Fitting a minibinder to a DUF4258 protein

A surface that mixes tyrosine rings, aliphatic side chains and charged groups poses a chemical problem: a binder must cover its oily parts without leaving buried polar groups short of partners. This was the problem at a site on a DUF4258 domain-containing protein from Thermoproteota, paired here with a helical minibinder of 71 residues.

Target sequence: MVVLSPLYSLHVSKHARERMEERRVSLDEVIEALEDPVQIVYDEENDVYLALGSNEIAVVYAARGRVVEIVTVLRRQEYEALVGRLQGRRYKVVY

Starting binder: LERLLKKFERFLENPDMTPEEAKREFREFLKEFEEAMRGEMSEEEIERMMRMFSFMFIHYAFRLEERQENQ

This is the structural model for those sequences.
């Protein structure tokens, strides 16, 4: 699924759509998390970003120029557990 | 609107800006955008566009800082 905006294209994989359905996360909530984040970290090993939105939805995405590919979505607690396991490894705080 | 969008695209394409210069230029761009669009779009639409600009800028600035650190 591809969603276009004036500045970037948002690609949502089949896997990401399935996780959104399981967690009852709408596309609008994903976009809100990306555009109003409270934290963004970068996972160097997998070349992905993890953004936690003020809406407590976390989004895992790849960014290549103006293309943003959604890999999966997480709730805040899942995000915090994942980032906690990454802190002793290779990640950087972006925001 | 189209002029400002192209201006922003060219701004993000500059690899030679320091992080401090980039932040200053971005703040000036946001001010220019908001002033230019007042009365042309709703306040809600202006705020949404500024959030999209900030999203793109955050990643651009992060890459500038990485280059500075990696020399």

All structures and binding outcomes here were predicted by computer from a modelled interface, and none was measured.

At the start, the binder's third helix lay across strands, loops and part of a helix of the target, while its first helix reached target Leu7 and Arg66. Each candidate was made by replacing binder residues in the running best, initially this starting design.

The first candidate carried p.Arg51Asn + p.Met56Glu + p.Ile58Leu, all in the third helix. Arg51 had rested against target Glu35, Met56 against target Tyr8 and Arg66, and Ile58 against target Tyr95. It was predicted to bind far worse, and no reliable bound arrangement emerged. Burying a carboxylate in place of methionine may have been costly, but the replacements could not be judged separately.

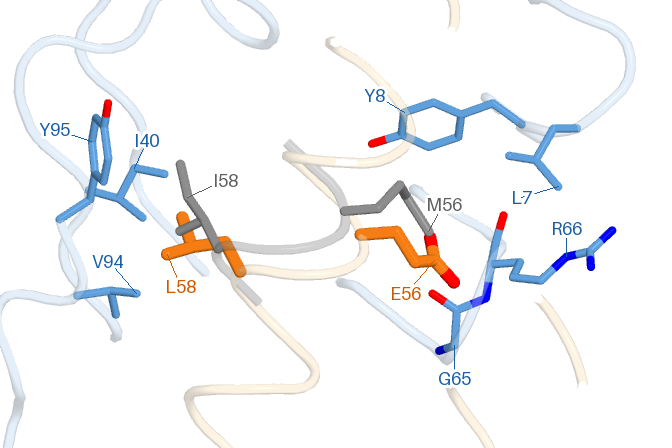
Binder p.Ile58Leu and p.Met56Glu near target Tyr8, Arg66 and Tyr95, with old side chains gray, new ones orange and target residues blue. Dashes in these pictures mark polar contacts in a single prediction; the text counts only contacts that most of the models share.

Next came p.Glu9Asp + p.Phe53Trp. Glu9, in the first helix, had formed a salt bridge with target Arg66, and Phe53, in the third, had leaned on target Leu7. The pair ranked worse than the start, and its placement was uncertain. Aspartate has less reach and tryptophan needs more room, so either could have disturbed the fit against these target loops.

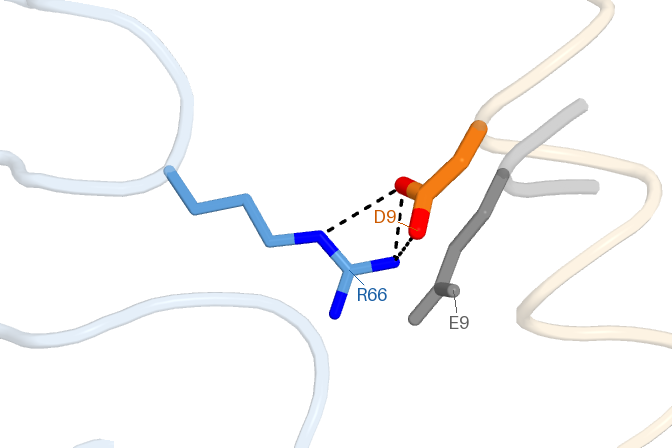
Binder p.Glu9Asp beside target Arg66.

The combination p.Phe55Leu + p.His59Val altered the middle of the third helix. Phe55 had nestled among target Tyr8, Leu34, Tyr61 and Val68, while His59 had touched target Tyr49 and Tyr61, hydrogen bonding to the latter. A much weaker binder was expected. The new contacts could not be established, but two smaller aliphatic groups probably left gaps, and a valine side chain cannot hydrogen bond.

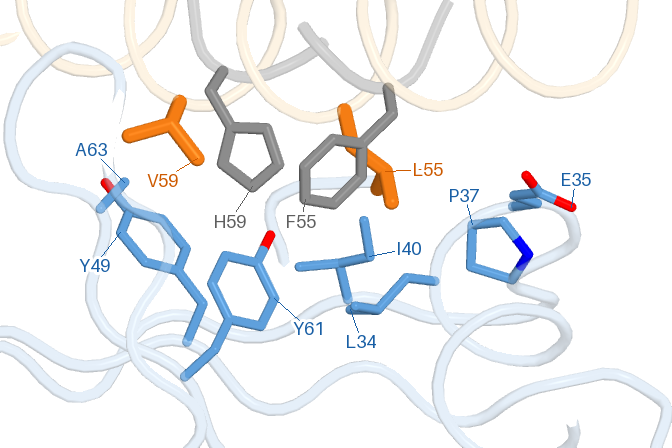
Binder p.Phe55Leu and p.His59Val among target Leu34, Tyr49 and Tyr61.

Another third-helix candidate combined p.Arg48Asn + p.Met52Leu + p.Phe53Val. Arg48 had no steady partner, Met52 had covered target Pro6 and Leu7, and Phe53 had shared that leucine. This set ranked far worse and gave no trustworthy complex. Shorter side chains may have failed to cover the hydrophobic loop.

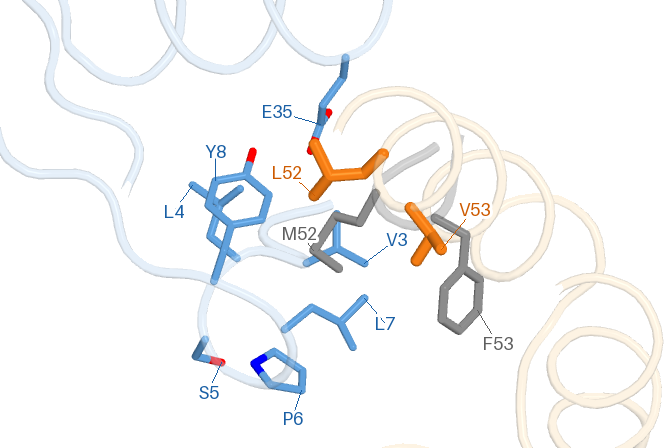
Binder p.Met52Leu and p.Phe53Val near target Pro6, Leu7 and Tyr8.

In p.Met56Val + p.Phe62Ser, the methionine beside target Tyr8 and Arg66 changed along with a ring that had contacted target Tyr42, Tyr49, Lys92 and Val94. Predicted binding was far worse, with no dependable geometry. Both replacements removed nonpolar surface, a plausible cause.

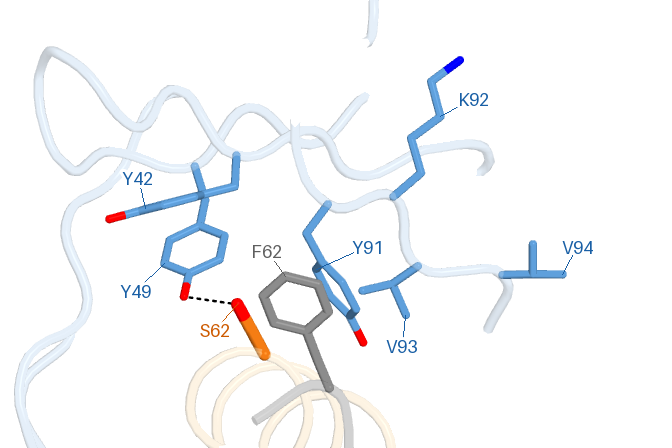
Binder p.Phe62Ser facing target Tyr42, Tyr49, Lys92 and Val94.

The single replacement p.Phe62Ile exchanged that same ring, on the target's strands, for a branched aliphatic group. It too ranked far worse than the start and could not be placed with confidence. Hydrophobicity alone was apparently insufficient here, perhaps because a flat ring fitted the target tyrosines better.

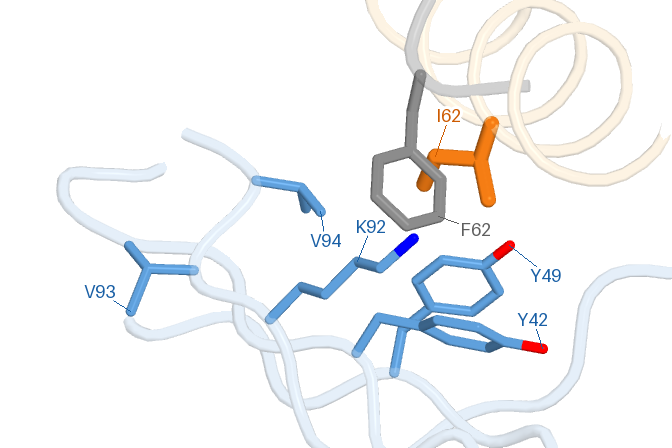
Binder p.Phe62Ile facing target Tyr42, Tyr49 and Val94.

With p.Glu9Gln, the salt-bridge partner of target Arg66 became a neutral amide of similar length. Predicted binding was about the same, so the start remained the running best. Gln9 only grazed target Pro6 and Arg66. The salt bridge seemed to be worth little, as often happens when water competes for exposed charges.

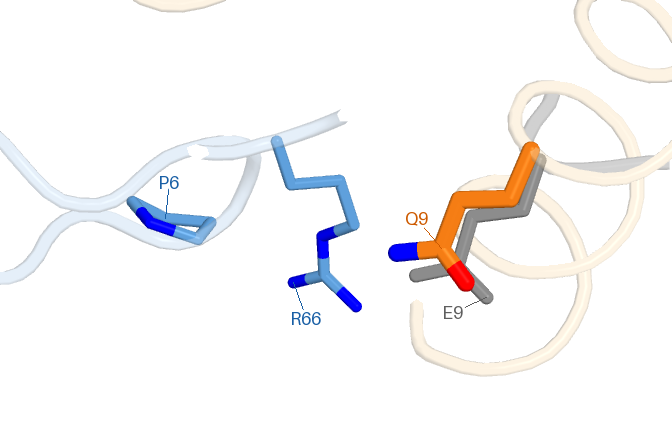
Binder p.Glu9Gln near target Pro6 and Arg66.

The replacement p.Ser54Arg lengthened a third-helix residue that had made no lasting target contact. This candidate was predicted to bind better and became the running best. Arg54 lay against target Tyr95 and hydrogen bonded to it, although binder Met52 lost contact with target Leu7. Arginine probably spanned a gap that serine could not, offering both a packing surface and hydrogen-bond donors.

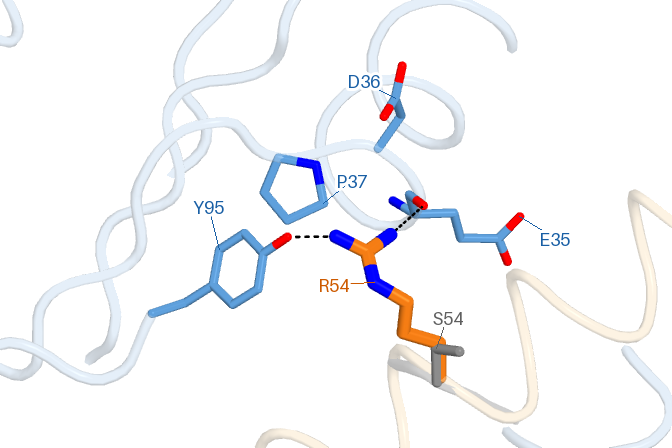
Binder p.Ser54Arg near target Glu35, Pro37 and Tyr95.

On that background, p.Arg51Asn shortened and neutralized the residue resting on target Glu35. It ranked worse. Asn51 still touched that glutamate, and binder Met52 regained target Leu7, so the contacts did not readily explain the decline. Losing a positive charge near an acidic group may have mattered.

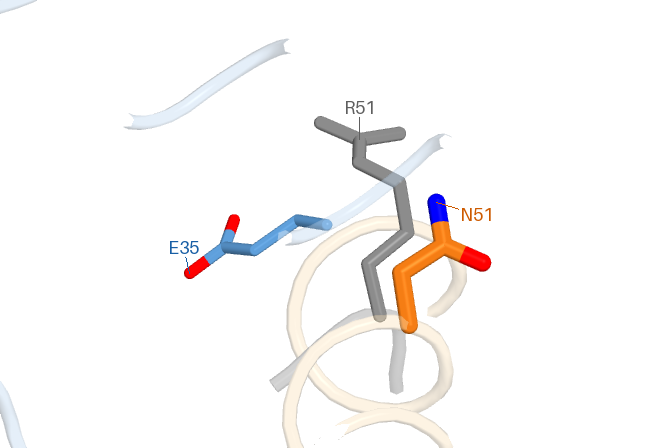
Binder p.Arg51Asn beside target Glu35.

The pair p.Phe53Ile + p.Phe55Tyr changed the ring on target Leu7 and the ring surrounded by target Tyr8, Leu34, Tyr61 and Val68. It was expected to be a far weaker binder, and its position on the target was unresolved. Lost aromatic packing at 53 or a poorly accommodated hydroxyl at 55 could have been responsible.

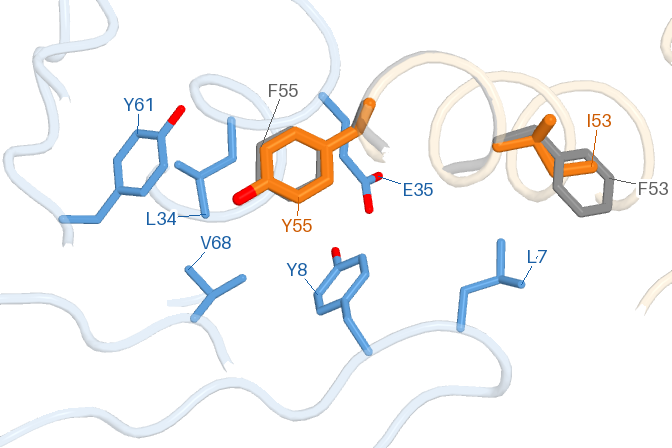
Binder p.Phe55Tyr and p.Phe53Ile near target Leu7, Leu34, Tyr61 and Val68.

The next candidate was p.Arg51Lys + p.Phe55Tyr + p.Ile58Val, whose original residues had met target Glu35, the pocket around target Leu34, and target Tyr95, respectively. It ranked far worse. Lys51 scarcely reached the glutamate, Val58 kept its tyrosine contact, and Tyr55 stayed in the pocket but lost target Tyr61. Binder Met56 also lost target Arg66, while binder Phe8 and Glu9 gained target Leu7. These conservative replacements may together have shifted how the binder sat.

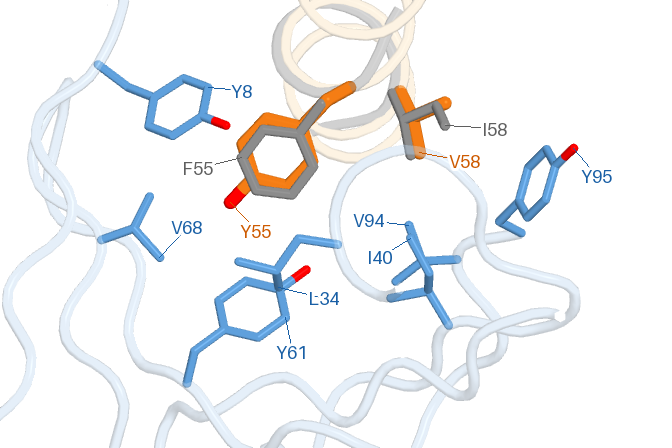
Binder p.Phe55Tyr and p.Ile58Val among target Tyr8, Leu34, Tyr61 and Tyr95.

In p.Phe8Val + p.Phe55Leu, a first-helix ring that had only brushed target Leu7 was replaced together with the pocket ring. The candidate was predicted to bind far worse and lacked a reliable docked position. Every candidate that changed Phe55 had fared very poorly, suggesting a closely fitted pocket, although that position was never changed alone.

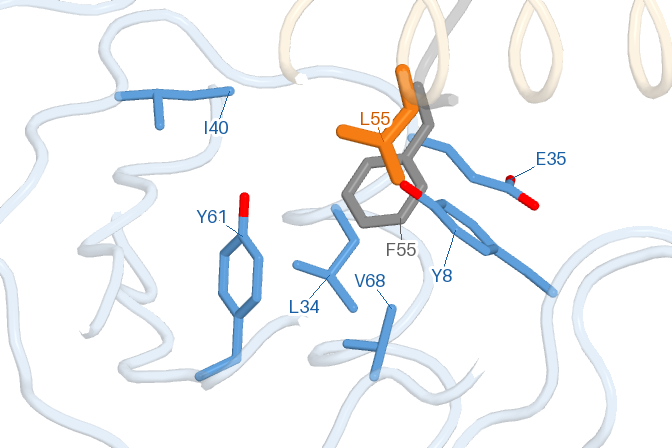
Binder p.Phe55Leu among target Tyr8, Leu34, Tyr61 and Val68.

Two tyrosines entered the third helix with p.Ile58Tyr + p.Arg63Tyr. Ile58 had contacted target Tyr95, and Arg63 had hydrogen bonded to target Tyr49. A weaker binder was expected. Tyr58 retained its partner and binder Glu66 settled against target Lys92, but Tyr63 found no stable contact. The lost hydrogen bond or extra bulk at 58 might have explained the result.

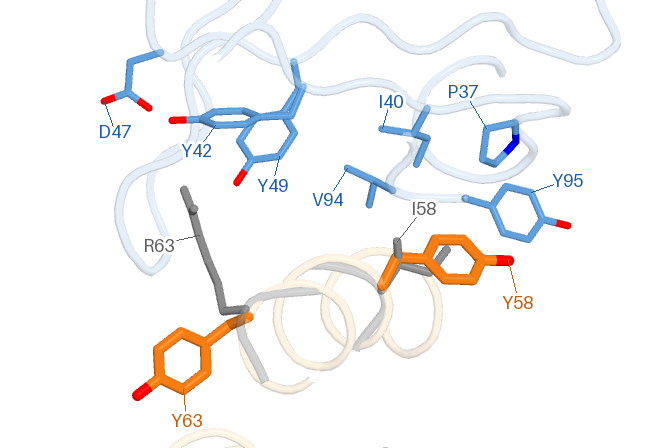
Binder p.Ile58Tyr and p.Arg63Tyr near target Ile40, Asp47, Tyr49 and Tyr95.

Then p.Glu9Asn + p.Phe62His changed the acid paired with target Arg66 and the ring against target Tyr42, Tyr49, Lys92 and Val94. The candidate ranked better, and both replacements joined Arg54 in the running best. Asn9 made only glancing contact with the arginine. His62 kept all those ring contacts except the lysine and added a hydrogen bond to target Tyr49.

Elsewhere, binder Met52, Ile58 and His59 gained contacts with target Glu35, Ile40 and Ala63, respectively, while binder Arg63 lost its bond to target Tyr49. Binder Glu66 gave up a salt bridge with target Lys92 but also escaped the like charge of target Glu44. Unlike serine or isoleucine, histidine preserved a flat ring, which may have helped, though its effect was not separated from that of Asn9.

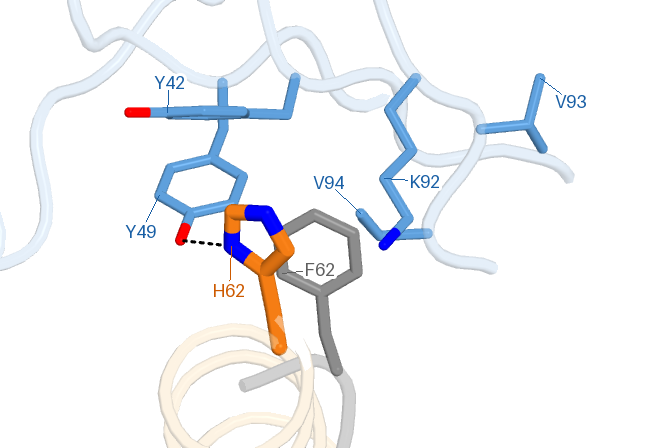
Binder p.Phe62His facing target Tyr42, Tyr49, Lys92 and Val94.

The replacement p.Arg38Ala trimmed a binder loop residue with no regular target partner. Predicted binding was essentially unchanged, and the replacement was not kept. Alanine made no steady contact either, consistent with a position outside the interface.

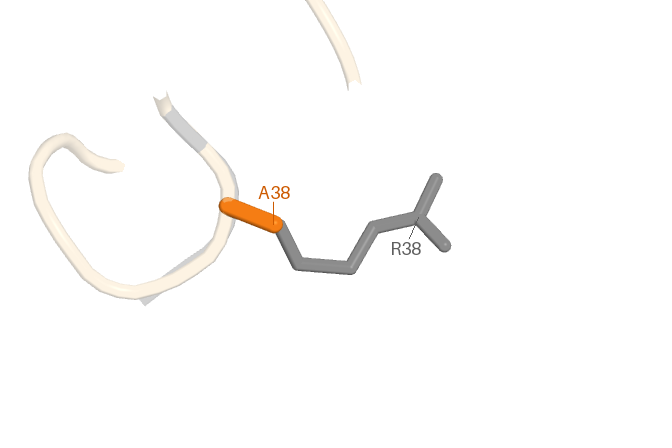
Binder p.Arg38Ala, with no target residue close enough to be drawn.

The set p.Leu5Ile + p.Glu34Arg + p.Met52Gln changed one residue in each of three helices. Leu5 had touched target Leu7, Glu34 had no consistent target contact, and Met52 by then lay against target Tyr8 and Glu35. Expected to be a stronger binder, this candidate became the running best. Ile5 covered both target Pro6 and Leu7, Gln52 stayed against target Glu35, and Arg34 had no steady partner. A salt bridge between binder Arg48 and target Glu35 disappeared. Broader loop coverage, an amide beside the glutamate or the more positive overall charge could each have contributed.

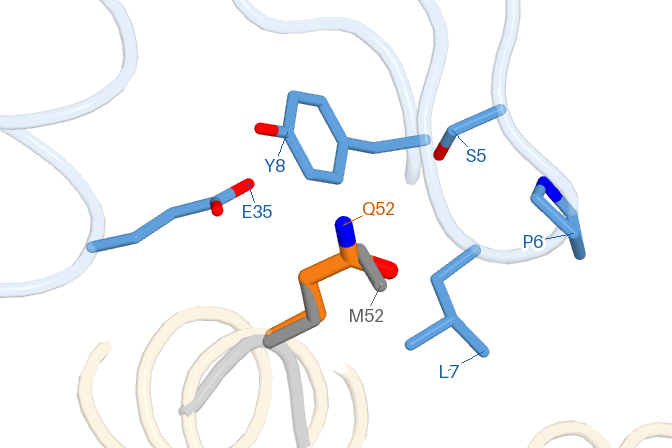
Binder p.Met52Gln near target Pro6, Tyr8 and Glu35.

With p.Ile5Arg + p.Asn9Leu + p.Gln52Asp, the affected contacts were Ile5 on target Pro6 and Leu7, Asn9 on target Arg66, and Gln52 on target Glu35. The candidate ranked far worse. Arg5 touched target Ser5 and hydrogen bonded to the backbone of target Pro6, but approached positive target Arg66, which Leu9 still contacted. Asp52 sat near negative target Glu35, which binder Arg51 no longer touched. Repulsion at both places probably outweighed the gains, which included binder Met56 meeting target Leu7 and binder Arg63 bonding to the backbone of target Ala63.

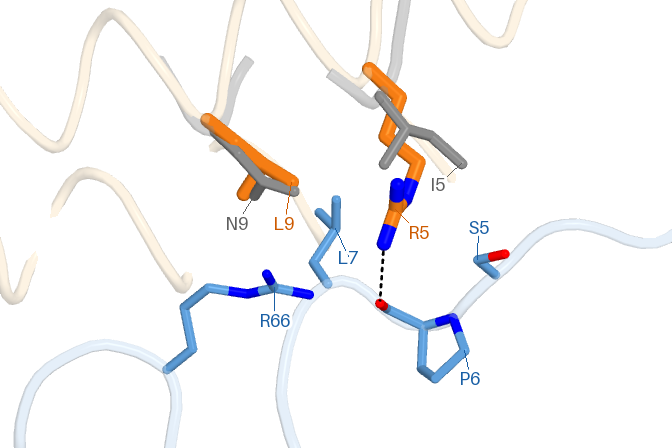
Binder p.Ile5Arg and p.Asn9Leu near target Ser5, Pro6, Leu7 and Arg66.

The best design overall therefore carried p.Leu5Ile + p.Glu9Asn + p.Glu34Arg + p.Met52Gln + p.Ser54Arg + p.Phe62His. It was predicted to bind far better than the start, with a confidently modelled interface.

Final binder: LERLIKKFNRFLENPDMTPEEAKREFREFLKEFREAMRGEMSEEEIERMMRQFRFMFIHYAHRLEERQENQ

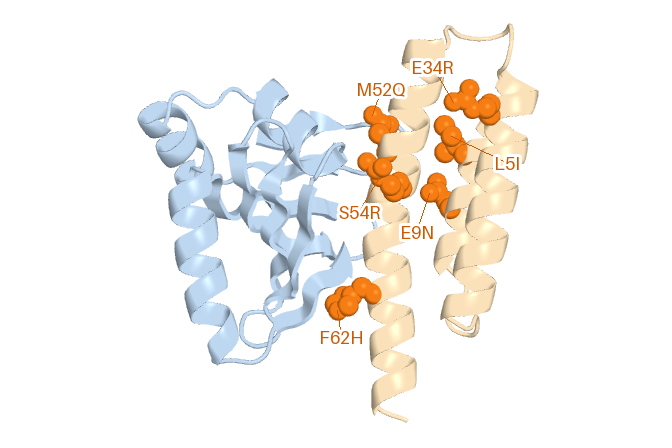
The final complex, with the target pale blue, the binder pale orange and side chains that differ from the start as orange spheres.

For this target, the predictions favored a helix with a hydrophobic center: binder Phe55 among target Tyr8, Leu34, Tyr61 and Val68, flanked by binder Met56 and Ile58. Against the target's strand tyrosines, they favored side chains able to both pack and hydrogen bond, namely binder Arg54, His59 and His62. Arg54, which finally also bonded to the backbone of target Glu35, was the only improvement shown in isolation. Binder Ile5 and Phe53 gave nonpolar cover to the loop around target Leu7, while binder Arg51 and Gln52 offered positive or neutral partners to target Glu35. Binder Arg63 paired with target Asp47 and bonded to target Tyr42 and Tyr49. Binder Glu65 and Glu69 paired with target Lys92, although neither was tested.

The predictions tolerated an amide at binder position 9 and alanine at 38. They disfavored isoleucine at 62 and asparagine at 51 and, on the less direct evidence of combined replacements, changing binder Phe53, Phe55, Met56 or His59, or placing like charges beside target Glu35 and Arg66.